The starting design is an 88-residue helical minibinder that lies across a helix and an adjoining loop of the metallothiol transferase FosB.

Target sequence: MVNGINHMTFSVSNMDKAVSFYKHVFMEAPLVLGEKTAYFTIGGTWLALNLQPDIDRKEIRQSYTHIAFSIEESQLDAFYTRLLEAGADILPGRKRQVETEGKSIYFRDPDGHLLEVHTGTLAERLAHYEKTAPDMLVNIDEQNKK

Starting design: SKEIAQLEALWKKLNAQFEYAAGRYLYYQELHKIAIAAGDKANQKKYRAKMRKYFAQLQALSDKLNAVERRMIEVGGLEYYEEFIEKQ

Binder helix 1 follows the target loop from D89 to R94, helix 2 runs from the target helix bearing Y80 and L84 to Q97, and helix 3 meets target R96 and V98. Nothing was assayed: all structures and effects on binding are a model's predictions. Each variant is made from the best design so far, called the parent.

R52H replaces an arginine that forms a salt bridge with target D77, hydrogen bonds to T81 and rests on L84. Predicted affinity is reduced. Histidine lies against target Y80 and L84 but seems too short to keep the polar contacts.

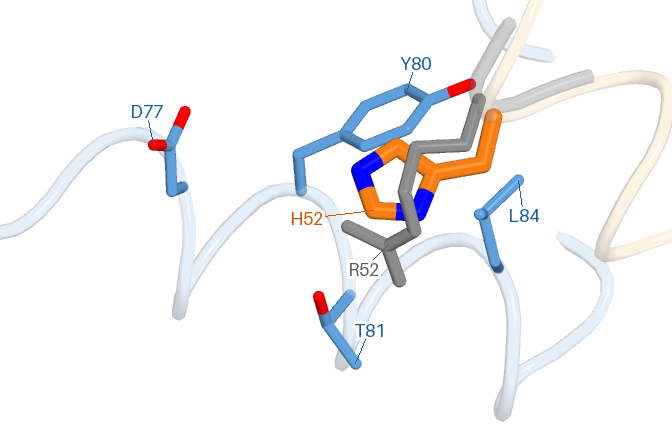
R52H (old side chain gray, new orange) near target D77, Y80, T81 and L84 (blue). These views use one predicted model apiece and draw its polar contacts as dashes; a bond that most other predictions lack is treated as absent in the text.

R48V/N66Q alters an arginine lying on target L84 and E85 and an asparagine bonded to target R94 and the Q97 backbone. The variant is predicted to bind about equally. Valine only grazes target L84, while glutamine bonds to the target V98 backbone, perhaps offsetting the losses.

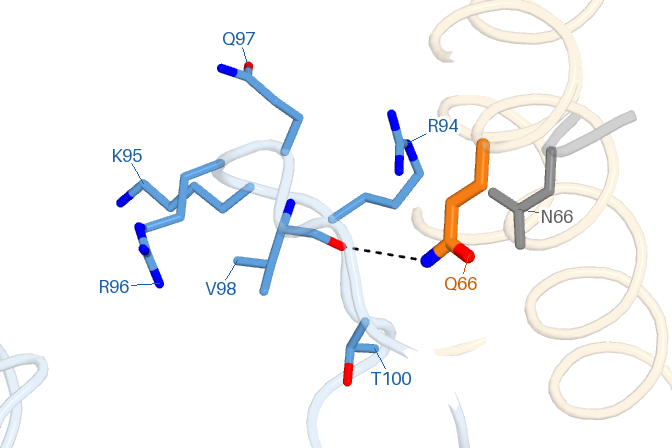
N66Q near target R94, Q97 and V98.

R48I changes only the arginine over target L84 and E85. The binder is expected to bind much as before. Isoleucine keeps target L84, suggesting that the E85 contact is dispensable.

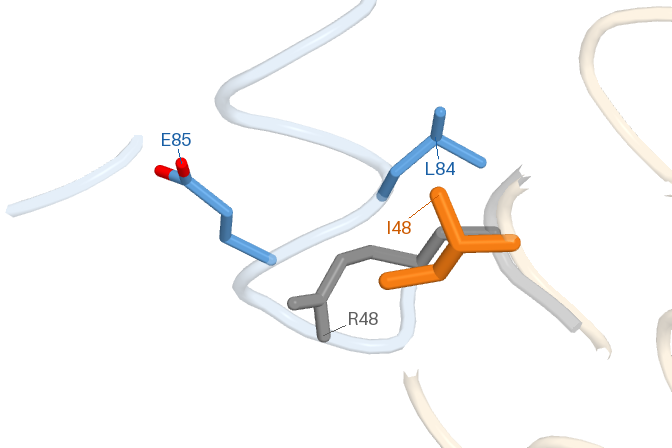
R48I beside target L84 and E85.

Q29H/R48I repeats that edit and replaces a glutamine that touches target D89 and bonds to the I90 backbone. Judged against the parent, the pair confers greatly diminished predicted binding. Since R48I alone is neutral, Q29H is the likely cause. Histidine bonds to the backbone of target A88 and I90, so its contacts do not explain the drop.

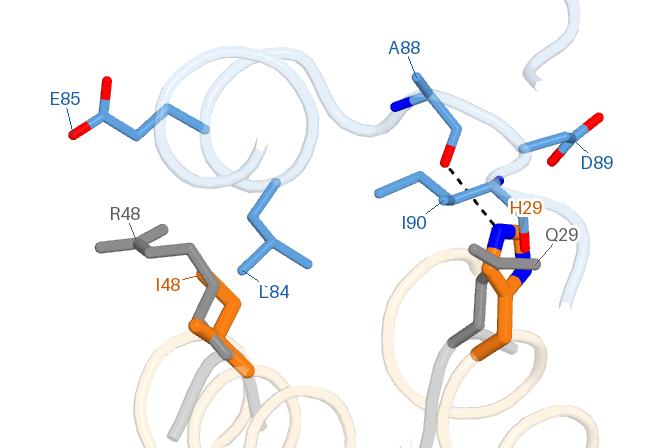
Q29H/R48I with target L84, A88, D89 and I90.

R70S shortens a side chain resting on target Q97. The model estimates essentially no change in binding. Serine hydrogen bonds to the same residue, plausibly an even trade.

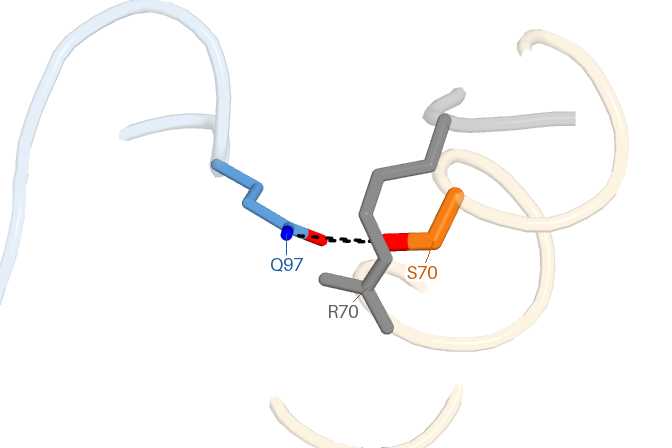
R70S beside target Q97.

R48M/S62K edits the arginine on target L84 and E85 and a serine against target R94. When the pair is introduced, predicted binding declines. Methionine retains target L84, and lysine pairs with target E99. A positive charge near target R94 may cost more than that bridge returns, though this variant does not separate the edits.

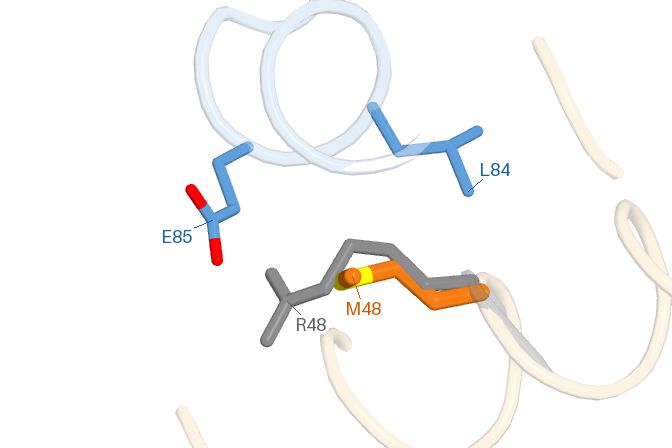
R48M beside target L84 and E85.

I36Q/I85D replaces two isoleucines, the first skimming target G87 and the second lying on target R96. Modelled affinity is reduced. Glutamine only brushes target L84 through G87, and aspartate forms a salt bridge with target R96. Stripping water from these polar groups may outweigh the gain; either edit could be responsible.

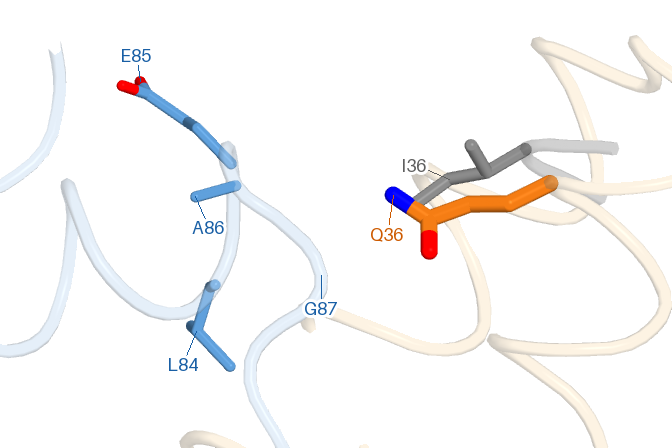
I36Q near target L84, E85, A86 and G87.

F55Y adds a hydroxyl to a ring set against target Y80. The variant is predicted to bind slightly better and becomes the parent. Tyrosine keeps the same packing, and no new contact explains the gain.

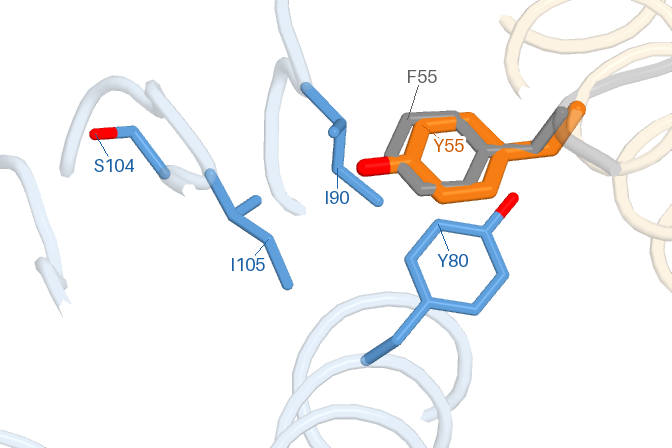
F55Y with target Y80, I90, S104 and I105.

Q6R/I85M changes a glutamine with no lasting target contact and the isoleucine on target R96. The binder is expected to bind about as before. Arginine finds no steady partner and methionine only grazes target R96, suggesting that close packing there is not essential.

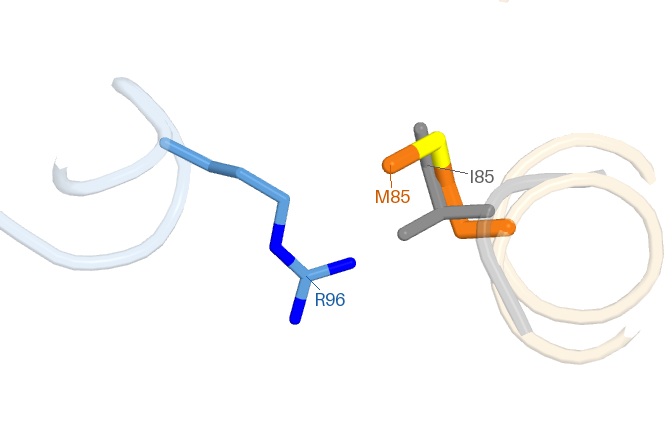
I85M beside target R96.

R48M, now alone, replaces an arginine that in this parent rests on target L84. It confers no appreciable change in predicted binding. Methionine preserves that contact, and its tolerance points to S62K as the earlier liability.

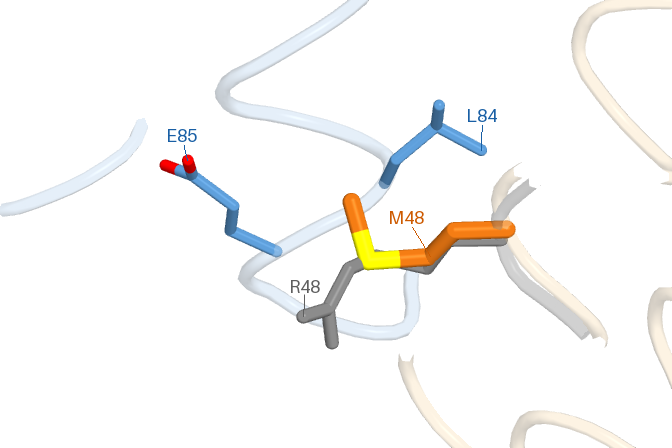
R48M near target L84 and E85.

H32W/S62E replaces a histidine lightly touching target L84 and G87 and a serine now bonded to target R94. The model estimates sharply diminished binding. Tryptophan settles on target L84 and G87, while glutamate touches R94 without the hydrogen bond. Binder F18, Y25 and Q29 each lose packing on the target loop, so the bulky ring may displace helix 1, although neither edit is isolated.

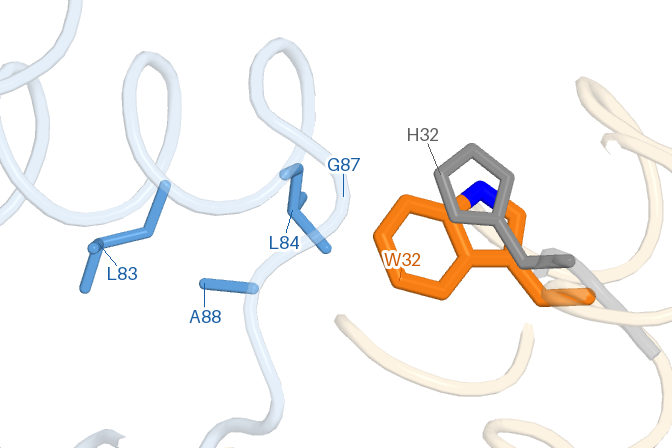
H32W with target L83, L84, G87 and A88.

A22D/I85M edits an alanine on target P92 and the isoleucine on target R96. With both introduced, computed binding declines. Aspartate scarcely reaches target P92, methionine has no steady partner, and binder F18 and L26 lose packing on target G93 and P92. A looser fit along this loop may be the cause.

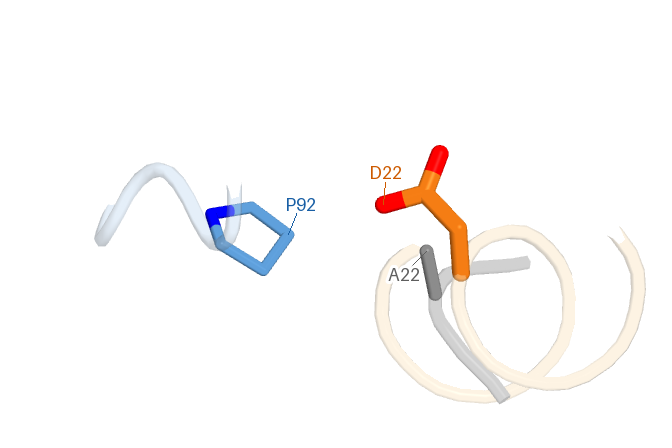
A22D beside target P92.

M51Q/I85M changes a methionine against target L84 and, again, the isoleucine on target R96. Predicted affinity is slightly improved, and both edits are carried forward. Glutamine keeps target L84, methionine grazes R96, and binder Y25 shifts its hydrogen bond from target Y80 to the I90 backbone. That shift may help, but neither edit can be credited alone.

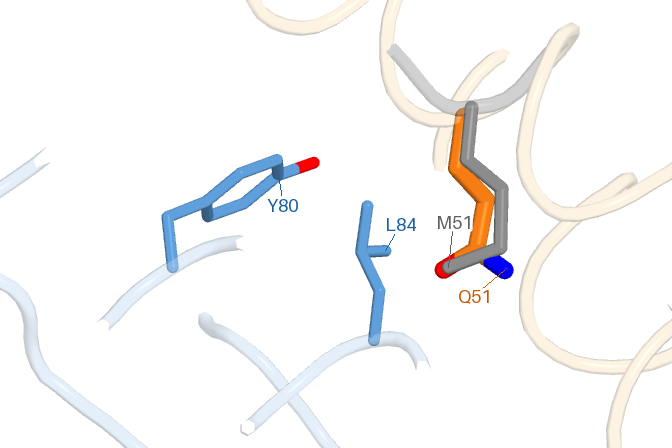
M51Q near target Y80 and L84.

Y25R replaces that tyrosine, which also lies on target I90 and P92. The variant is predicted to bind slightly better and becomes the parent. Arginine still packs against target I90 and bonds to both its backbone and Y80, which probably reflects its reach and multiple donors. The gain comes despite binder R52 losing its bridge to target D77.

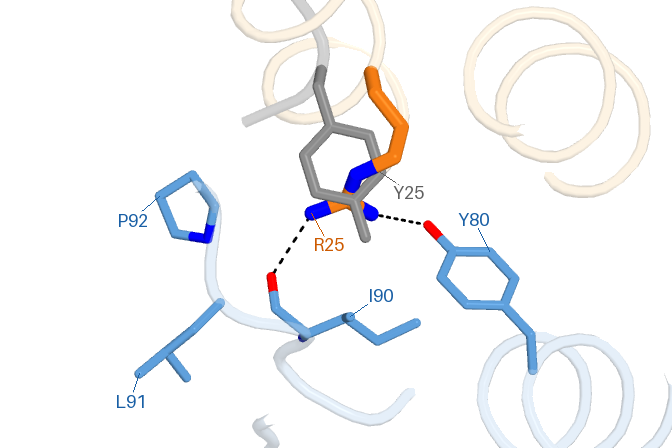
Y25R with target Y80, I90, L91 and P92.

K33R exchanges a lysine that is salt-bridged to target D89. The binder is expected to bind much as before. Arginine keeps the bridge, so either positive side chain appears to serve.

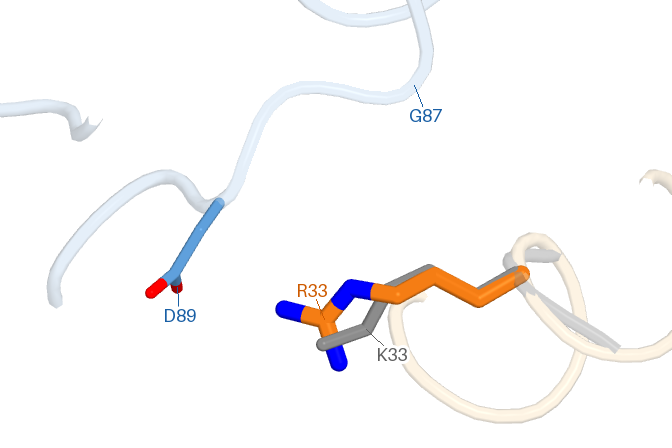
K33R near target G87 and D89.

A22D/I36M edits an alanine now lacking steady target contact and the isoleucine skimming target G87. Against the parent, the pair confers slightly improved predicted binding and is kept. Aspartate rests on target P92 and bonds to the G93 backbone, methionine covers target A86 and G87, and binder R25 trades target Y80 for the L91 backbone. Either edit may contribute, and the earlier decline with A22D suggests that context matters.

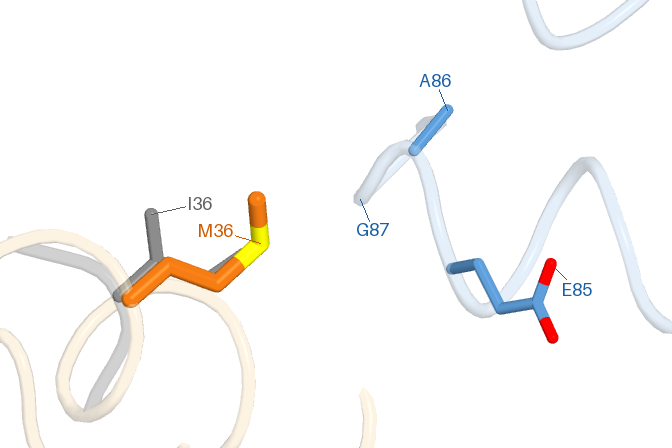
I36M near target E85, A86 and G87.

H32N/S62D changes two marginal contacts, a histidine by target L84, E85 and G87 and a serine by target R94. The model estimates that binding is about unchanged. Asparagine remains peripheral and aspartate forms a salt bridge with target R94, a gain perhaps cancelled as binder R25 and R70 lose bonds to target L91 and Q97.

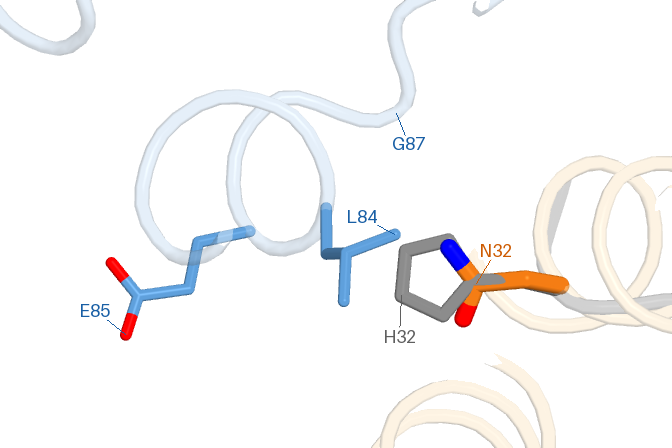
H32N near target L84, E85 and G87.

R25V removes the arginine that lies on target I90 and bonds to the I90 and L91 backbone. When it is introduced, predicted binding declines steeply. Valine makes no steady contact, and binder F18, D22 and L26 also lose contacts with the target loop. Unlike tyrosine or arginine, it lacks both reach and a side-chain donor, which probably leaves helix 1 poorly anchored.

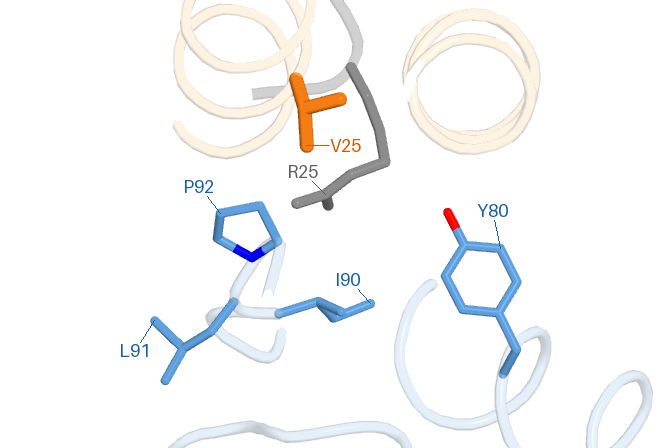
R25V with target Y80, I90, L91 and P92.

The best design overall is A22D/Y25R/I36M/M51Q/F55Y/I85M. Its small gains add up to far better predicted binding than the start, and its interface is modelled with confidence.

Final design: SKEIAQLEALWKKLNAQFEYADGRRLYYQELHKIAMAAGDKANQKKYRAKQRKYYAQLQALSDKLNAVERRMIEVGGLEYYEEFMEKQ

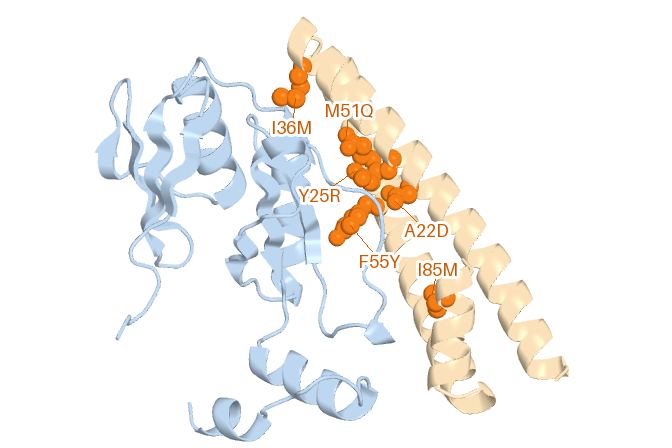
The final complex, with the target pale blue, the binder pale orange and the changed side chains as orange spheres.

The predictions favor a binder whose helix 1 holds the target's loop from A86 to R94, largely by its backbone. That means a long hydrogen-bond donor at binder position 25, preferably arginine, with glutamine at 29, a positive charge at 33 for target D89, and hydrophobic F18 and L26 along target P92 to R94. Binder D22 and M36 are favored as a pair, as are Q51 and M85.

On helix 2, the predictions favor tyrosine at 55 against target Y80 and arginine over histidine at 52, while binder L65, N66 and E69 surround target R94. Binder position 48 accepts aliphatic side chains, and 70 accepts serine. The choices to avoid are valine at 25, histidine at 29, probably lysine at 62, and the pairs H32W/S62E and I36Q/I85D. An added salt bridge does not by itself promise better predicted binding; a close fit along the target loop appears to matter more.